# Nanobody substitutions against a tRNA-binding domain-containing protein

The target is a tRNA-binding domain-containing protein from Candidatus Doudnabacteria.

Target sequence: MKFYIKWLKGFAGWTQPLPSGKGGDLRGRSSQNSALAPVMGDFPNVFVGEVLRVDKHPNADRLRLVAVSLGDRLVEPIVCGAFNFDVGDLVVLALPGAQIVRNIHTAEHEPFVLKKATIRGIESQGMICAAFELGAGSLTDKPEIVVVTKPVSPGAQFSSKMLE

Starting nanobody, numbered sequentially along the chain: QVQLQESGGGLEQPGGSLRLSCATSGVIISTYVTGWYRQAPGKQRELVATFGRGGKKYYADFVEGRFTISRDNAKNTVYLQMNGLRPEDTAVYYCHAKRRDSGTGGRLDYWGQGTQVTVSS

Predicted starting complex, target first:
């Protein structure tokens, strides 16, 4: 928990809050923010990808560089601080422009739009998602991403059914 | 029984070429992520190339365009074409096939016995 939260806060350059219209909105508690996830199974720019390489980050011991296949294209490098996956696993990859359902980095857990970010000197080309960021599950004590175990082809657009 | 059998290694001159083969049985190789790894004496095993289930390829930086991985699904075989060989390519080369079981999430992970590649200095 404490390590995961502190580590993810170092990536503040990744996030851009979604426009909320006029003024602040006081309705959202963290548990109630799931009611703002508008459509289950509608995850534009979020795909299932196949991990083809994992390597050490040259400038950070707790980060890895990942290459992820979306079938006909390869996305690399992707900076990731989770270690619960390896080559051959299917992961959930958000590309820049994806709307992330819950911000794991903030107390409000507001939705945000992903953009490219430079992390310890490497520009990450996307984000491998935790279940919490997809509107599923709870925060965990350590960095963990979703591994898709269902038989899904690399490049398929992500749907919440793939986690069931 | 799952079996991965490498062949095609041997002794070569710098600048020469070898083609490694990994014949597989007991699996449908196209349902696995496959790859080649190498291990020189006293070193850790390192990734050379990966062939994704959807056909996307990945190469380690040290390959520098000299090697090509491919897969023949009809022959259930994975290849590594090695051109421009250098003495530092001397290693045992291993074929690898990996996936997760869709029902349990358990790991299915198979290695060949290895084939020696030696590049004279």
């Amino acid at each position: 928990m404490k390590f995961y939260i502190k580590w993810l806060k170092g990536f503040a350059g990744w996030t851009q809050p979604l426009p909320s219209g006029k003024g602040g909105d006081l309705r959202g508690r963290s548990s109630q923010n799931s009611a703002l996830a508008p459509v289950m199974g509608d995850f534009p720019n979020v795909f299932v990808g196949e991990v083809l390489r994992v390597d050490k980050h040259p400038n950070a011991d707790r980060l890895r560089l990942v290459a992820v296949s979306l079938g006909d294209r390869l996305v690399e490098p992707i900076v990731c601080g989770a270690f619960n996956f390896d080559v051959g696993d299917l992961v959930v990859l958000a590309l820049p422009g994806a709307q992330i359902v819950r911000n794991i980095h903030t107390a409000e857990h507001e939705p945000f739009v992903l953009k490219k970010a430079t992390i310890r000197g490497i520009e990450s080309q996307g984000m491998i998602c935790a279940a919490f960021e997809l509107g599923a599950g709870s925060l965990t004590d350590k960095p963990e991403i979703v591994v898709v175990t269902k038989p899904v082809s690399p490049g398929a657009q992500f749907s919440s059914k793939m986690l069931e | 029984q799952v079996q991965l059998q490498e062949s095609g290694g041997g002794l070569e001159q710098p600048g020469g070429s070898l083609r490694l083969s990994c014949a597989t049985s007991g699996v449908i190789i196209s349902t696995y992520v496959t790859g080649w790894y190498r291990q020189a004496p006293g070193k850790q095993r390192e990734l050379v190339a990966t062939f994704g289930r959807g056909g996307k390829k990945y190469y380690a930086d040290f390959v520098e365009g000299r090697f090509t991985i491919s897969r023949d699904n009809a022959k259930n075989t994975v290849y590594l074409q090695m051109n421009g060989l250098r003495p530092e390519d001397t290693a045992v080369y291993y074929c690898h096939a990996k996936r997760r079981d869709s029902g349990t999430g358990g790991r299915l992970d198979y290695w060949g016995q290895g084939t020696q590649v030696t590049v004279s200095s």

All structures are predicted, and every binding outcome is computed from them rather than measured.

## Val33Arg

For Val33Arg in CDR1, the predicted direction of binding is downward. Binder Val33 rests against target Glu50 and Gly88, whereas the mutant cannot be placed reliably on the target. Arginine could in principle pair with the glutamate, but its length may be hard to accommodate in this arrangement. The starting design remains the parent sequence.

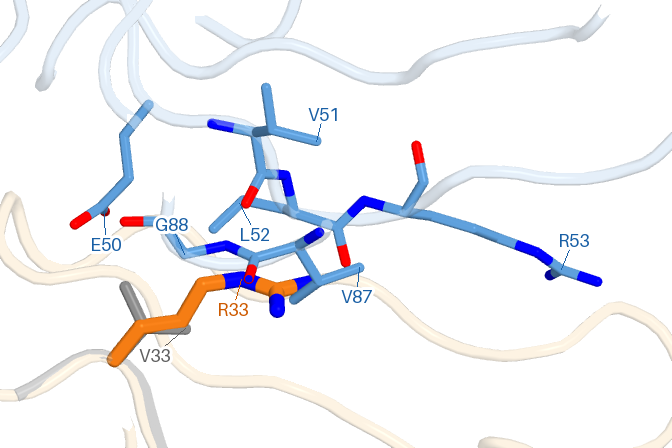
Val33Arg overlaid on the parent pose near target Glu50 and Gly88, with the old side chain gray, the new one orange and target residues blue. The close-ups each come from a single predicted structure, whose polar contacts are dashed; only those that persist from model to model count as bonds in the text.

## Arg99Tyr and Ser102Pro

It would seem that Arg99Tyr with Ser102Pro, both in CDR3, leaves predicted affinity lower. Binder Arg99 has no steady partner and Ser102 only grazes target Thr149, so lost contacts do not explain why the mutant lacks a dependable pose. An altered loop shape is possible, since proline restricts the backbone. Neither substitution is kept.

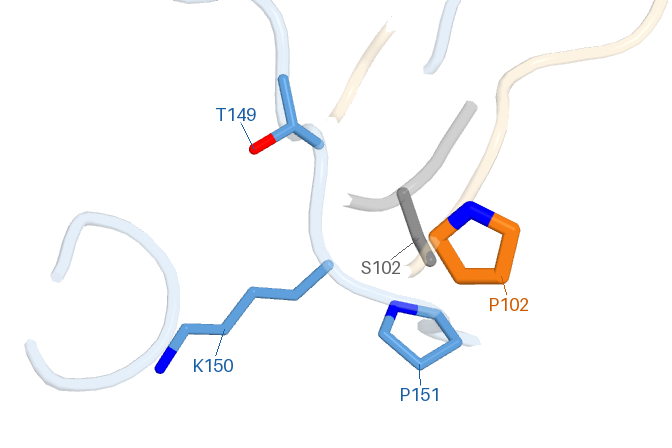
Ser102Pro beside target Thr149, Lys150 and Pro151.

## Ile28Thr, Tyr32Phe and Tyr58Trp

Introducing Ile28Thr and Tyr32Phe in CDR1 with Tyr58Trp in CDR2 gives a large improvement in predicted binding. Neither CDR1 position holds a steady target contact before or after. Binder Tyr58 lies against target Leu52, Arg53, Ala67 and Leu74 and hydrogen-bonds to that arginine. Trp58 keeps the packing except at Ala67 and hydrogen-bonds to target Glu76 instead. Elsewhere, binder Arg107 gains packing against target Asp86, while binder Arg100 loses its packing against target Asp89.

The indole, a broad ring with a hydrogen-bond donor, plausibly suits these leucines and the nearby carboxylate, but its effect is not isolated. All three substitutions enter the parent sequence.

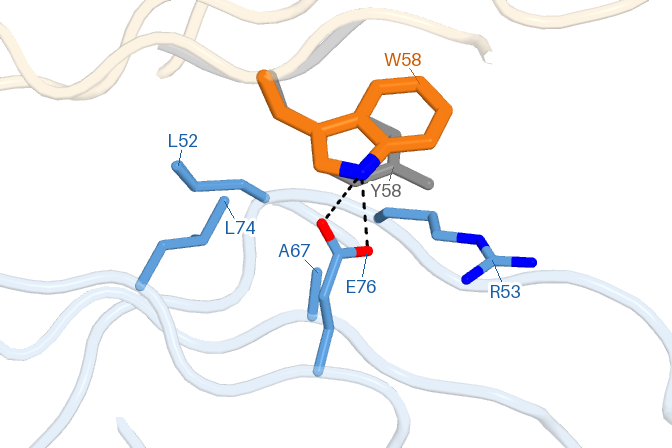
Tyr58Trp with target Leu52, Arg53, Ala67, Leu74 and Glu76.

## Thr50Ala

With Thr50Ala in CDR2, modelled binding moves sharply downward. Binder Thr50 touches target Leu52 and hydrogen-bonds to its backbone. Alanine has no hydroxyl and less surface to offer, which may explain why no convincing complex emerges in this background. The parent sequence is unchanged.

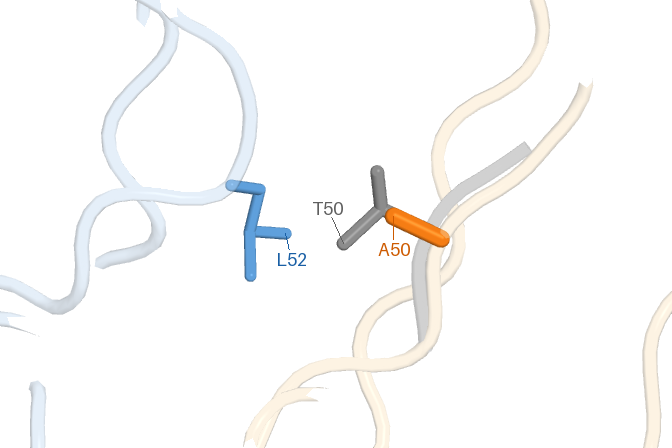
Thr50Ala overlaid on the parent pose beside target Leu52.

## Thr50Ala and Lys98Ser

Thr50Ala combined with Lys98Ser in CDR3 appears to leave predicted affinity higher. Binder Ala50 only brushes target Leu52. Binder Lys98 forms a salt bridge with target Asp86 and lies against Val87, whereas Ser98 just reaches that valine. The nanobody also shifts: its Arg53, Lys56 and Trp58 gain packing against target Gly88, Pro154 and Arg73, respectively. Binder Val33 leaves target Glu50 and Gly88, and framework Leu47 leaves target Arg53.

Comparison with Thr50Ala alone shows that Lys98Ser makes the difference in this background, perhaps because a shorter side chain permits the new pose. Both substitutions are carried forward.

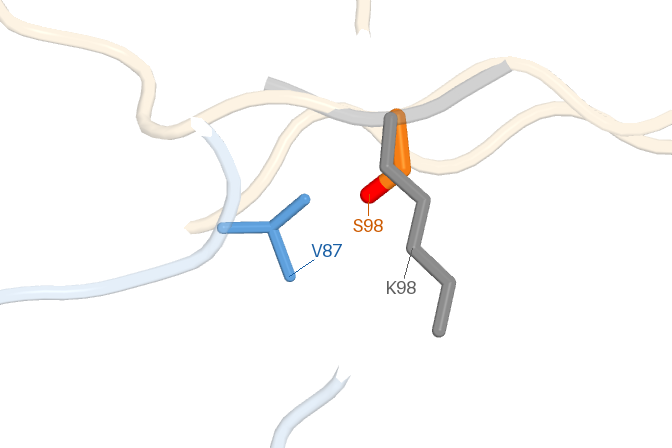
Lys98Ser beside target Val87, with the earlier binder overlaid on the new pose.

## Arg53Tyr, Ser98Gln and Arg99Ala

Introducing Arg53Tyr in CDR2 with Ser98Gln and Arg99Ala in CDR3 brings a large decline in predicted binding. In the parent sequence, binder Arg53 hydrogen-bonds through its backbone to target Glu50 and rests on Gly88, while binder residues 98 and 99 skim target Val87. The mutant's placement is uncertain. Removing positive charges from a binder that faces acidic residues may contribute, though no single substitution can be blamed. None is retained.

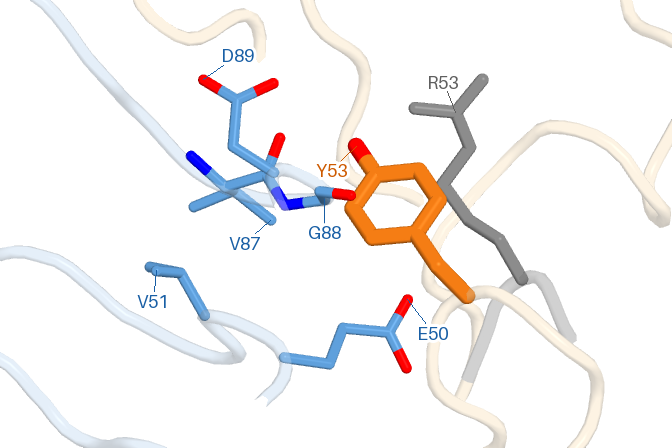
Arg53Tyr overlaid on the parent pose near target Glu50, Gly88 and Asp89.

## Gly52Arg and Ser98Thr

For Gly52Arg in CDR2 with Ser98Thr in CDR3, the computed direction of binding is steeply downward. Binder Gly52 and Ser98 make only glancing contact with target Glu50 and Val87, respectively. Both replacements add bulk close to the target, and either could underlie the absence of a reliable pose. The parent sequence stands.

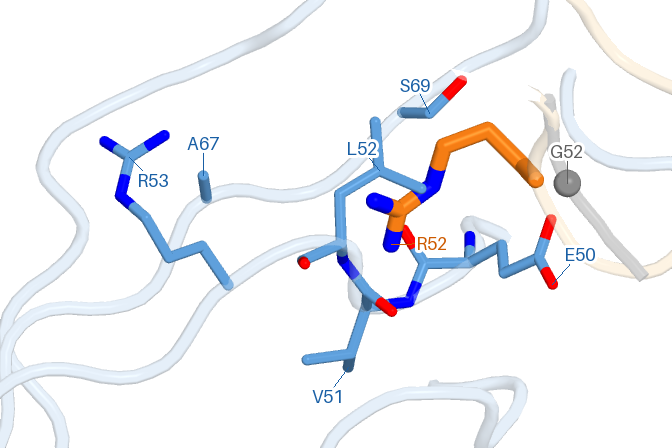
Gly52Arg overlaid on the parent pose near target Glu50, Leu52 and Ser69.

## Gly52Arg

It would seem that Gly52Arg alone leaves predicted affinity far lower. Again no trustworthy complex forms, so this substitution is damaging even without Ser98Thr. Although target Glu50 offers an opposite charge nearby, the site may need glycine's small size or backbone freedom. Binder Gly52 stays.

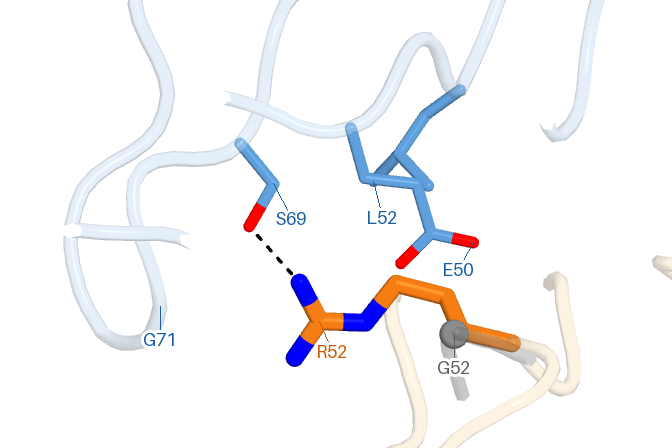
Gly52Arg with target Glu50, Leu52, Ser69 and Gly71.

## Val33Tyr, Ser98Leu and Arg107Asn

Combining Val33Tyr in CDR1 with Ser98Leu and Arg107Asn in CDR3 produces a large decline in modelled binding. In the parent sequence, binder Val33 sits against target Leu52 and Val87, and binder Ser98 grazes the latter. Binder Arg107 touches target Val54 and forms a salt bridge with Asp86, although it also approaches the like charge of target Arg64.

The mutant has no well-defined pose and is set aside. Crowding around target Val87 and loss of the salt bridge are both plausible causes.

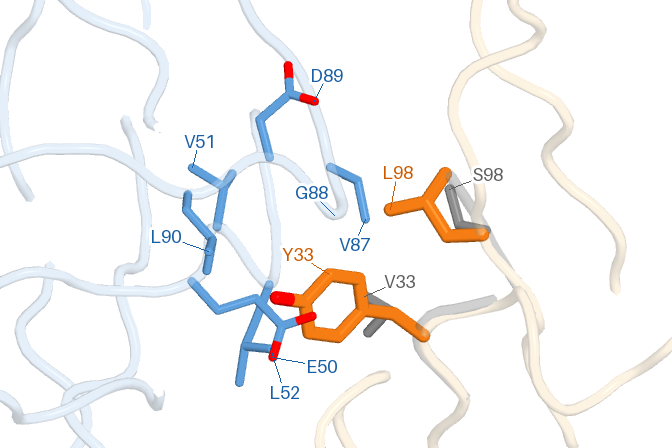
Val33Tyr and Ser98Leu overlaid on the parent pose near target Leu52, Val87 and Gly88.

## Val33Arg in the current parent sequence

With Val33Arg in this background, predicted binding moves upward. Binder Arg33 preserves valine's contacts with target Leu52 and Val87, extends to Gly88 and hydrogen-bonds to the Leu52 backbone. The pose shifts again. Binder Leu47 returns to target Arg53, and binder Arg53 trades packing against target Gly88 for packing and a salt bridge with Glu50. Binder Lys56 and Trp58 release target Pro154 and Arg73, respectively.

The same substitution is unfavorable in the starting design, where binder Thr50 bonds to the target Leu52 backbone. The smaller Ala50 and Ser98 may now leave room for arginine to take over that role. Arg33 joins the parent sequence.

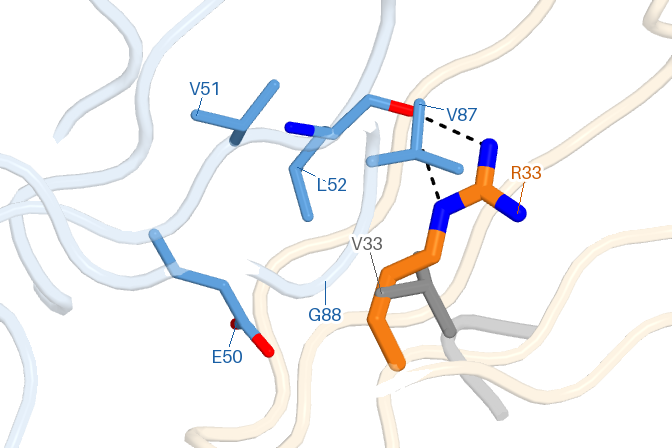
Val33Arg with target Glu50, Leu52, Val87 and Gly88.

## Arg99Thr and Arg100Tyr

The CDR3 pair Arg99Thr and Arg100Tyr appears to leave expected affinity far lower. Binder Arg99 only skims target Gly88 and Asp89, but binder Arg100 forms a salt bridge with Asp89 and lies against target Val147. Tyrosine cannot supply that charge pairing, a possible reason why the mutant finds no secure position, although the substitutions are not separated. Both arginines are retained.

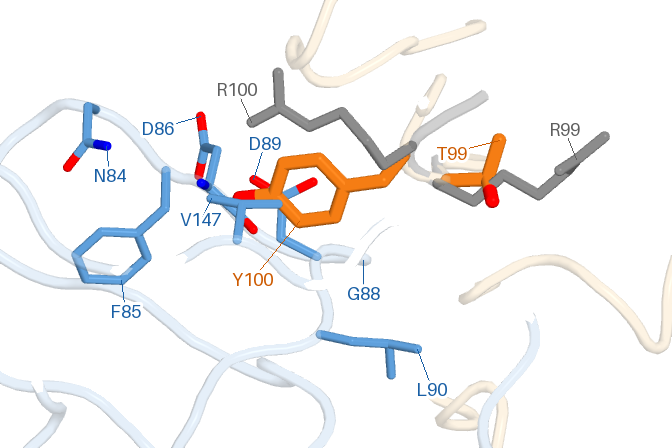
Arg99Thr and Arg100Tyr overlaid on the parent pose near target Gly88, Asp89 and Val147.

## Lys56Tyr

Introducing Lys56Tyr in CDR2 gives an improvement in predicted binding. Binder Lys56 lies along target Leu52, Ser69, Arg73 and Leu74 without forming a salt bridge. Tyr56 gives up Ser69, keeps the others and reaches target loop residues Gly71 and Asp72. An uncharged ring probably suits this patch better than a positive side chain beside an arginine. The gain comes even though binder Trp58 loses its packing against target Leu74 and its hydrogen bond to Glu76. Tyr56 is carried forward.

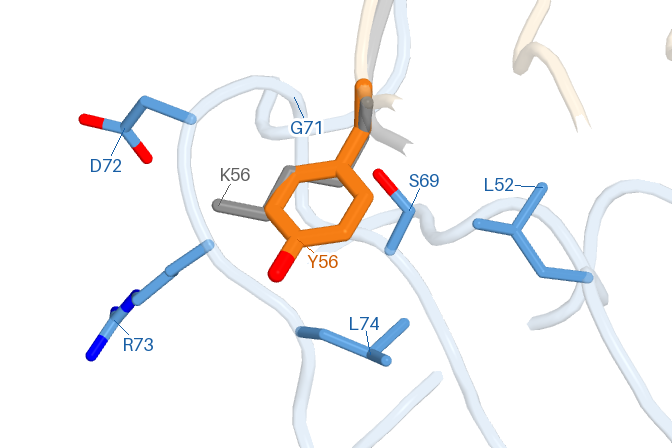
Lys56Tyr with target Leu52, Ser69, Gly71, Asp72, Arg73 and Leu74.

## Arg33Leu and Ser102Asp

For Arg33Leu in CDR1 with Ser102Asp in CDR3, the predicted direction of binding is downward. Binder Leu33 fits against target Glu50, Leu52, Val87 and Gly88, but cannot make arginine's hydrogen bond to the Leu52 backbone. Binder residue 102 remains peripheral, brushing target Lys150 and Pro151 as well as Thr149. The lost hydrogen bond is a reasonable explanation, though the added negative charge may also matter. Neither substitution is kept.

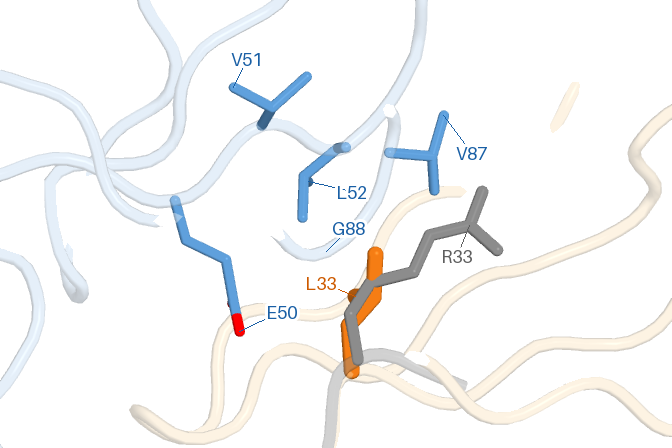
Arg33Leu with target Glu50, Leu52, Val87 and Gly88.

## Trp58Arg and Arg100Tyr

It would seem that Trp58Arg in CDR2 with Arg100Tyr in CDR3 leaves computed affinity much lower. Binder Trp58 rests against target Arg53, so arginine here could bring like charges together. Binder Arg100 now hydrogen-bonds to the backbone of target Asn84 alongside its contacts with Asp89 and Val147. The mutant cannot be positioned with confidence and is dropped. Both mutants containing Arg100Tyr fare poorly, but neither tests it alone.

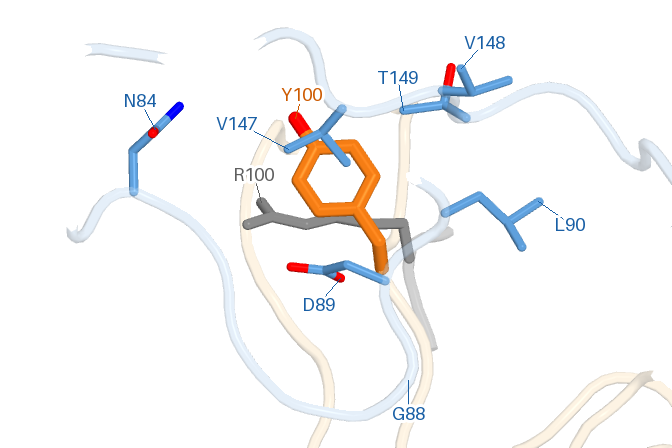
Arg100Tyr overlaid on the parent pose near target Asn84, Asp89 and Val147.

## Ser98Asp

Introducing Ser98Asp in CDR3 yields a large decline in predicted binding. In the current parent sequence, binder Ser98 hydrogen-bonds to the backbone of target Val87. Asp98 touches that valine without the bond, and binder Arg33 loses its packing against target Glu50. A carboxylate close to target Asp86 and Asp89 is probably repelled. Serine stays.

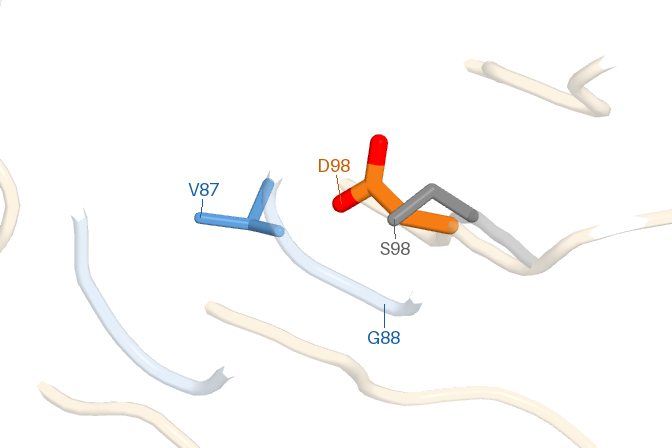
Ser98Asp beside target Val87 and Gly88.

## Ser98Lys

With Ser98Lys, which restores the starting residue, predicted binding shows essentially no shift. Binder Lys98 replaces serine's hydrogen bond with packing against target Asp86 and Val87 and a salt bridge to Asp86. Meanwhile, binder Arg107 loses its packing against Asp86 and its hydrogen bond to the Val87 backbone, so gains and losses may cancel. Serine's earlier advantage over lysine evidently depends on the background. The parent sequence keeps Ser98.

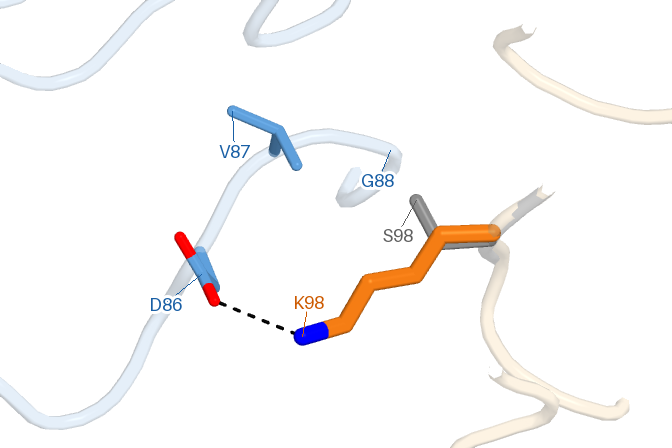
Ser98Lys beside target Asp86, Val87 and Gly88.

## The resulting design and what the predictions favor

The best design overall carries Ile28Thr, Tyr32Phe, Val33Arg, Thr50Ala, Lys56Tyr, Tyr58Trp and Lys98Ser. Its predicted binding is far better than that of the starting nanobody, and its interface is modelled with confidence.

Final sequence: QVQLQESGGGLEQPGGSLRLSCATSGVTISTFRTGWYRQAPGKQRELVAAFGRGGYKWYADFVEGRFTISRDNAKNTVYLQMNGLRPEDTAVYYCHASRRDSGTGGRLDYWGQGTQVTVSS

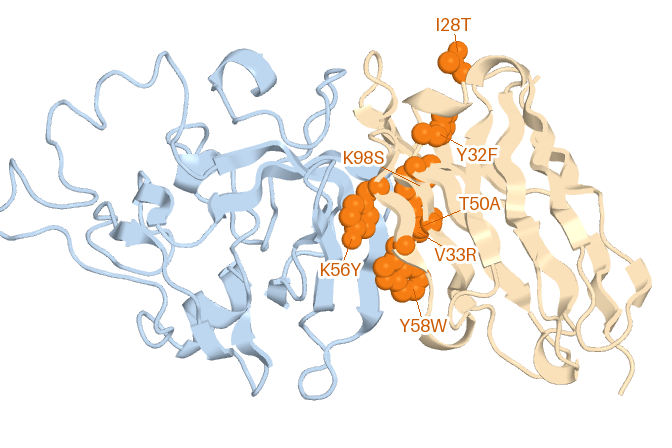
The whole final complex, with the target pale blue, the binder pale orange and side chains that differ from the start shown as orange spheres.

The predictions favor a binder that meets the target's acidic residues and exposed backbone with arginines. Binder Arg53 pairs with target Glu50, while binder Arg100 and Arg107 pair with target Asp89. These arginines also hydrogen-bond to the target backbone at Gly88, Asn84 and Val87, respectively. Binder Arg33 bonds to the backbone of target Leu52, but is favored only in the later background that includes Ala50 and Ser98.

Beside this polar region, the models favor aromatic side chains in CDR2. Binder Tyr56 covers target Leu52 and the stretch from Gly71 to Leu74. Binder Trp58, whose benefit is not isolated, joins framework Leu47 against target Arg53. Binder position 52 is better as glycine than as arginine, and position 98 accepts serine or lysine in the final background.

The predictions argue against aspartate at binder position 98, against Thr50Ala without supporting substitutions, and against combinations that remove the interface arginines. Because the effects at binder positions 33, 50 and 98 depend on the surrounding sequence, these positions are best evaluated together.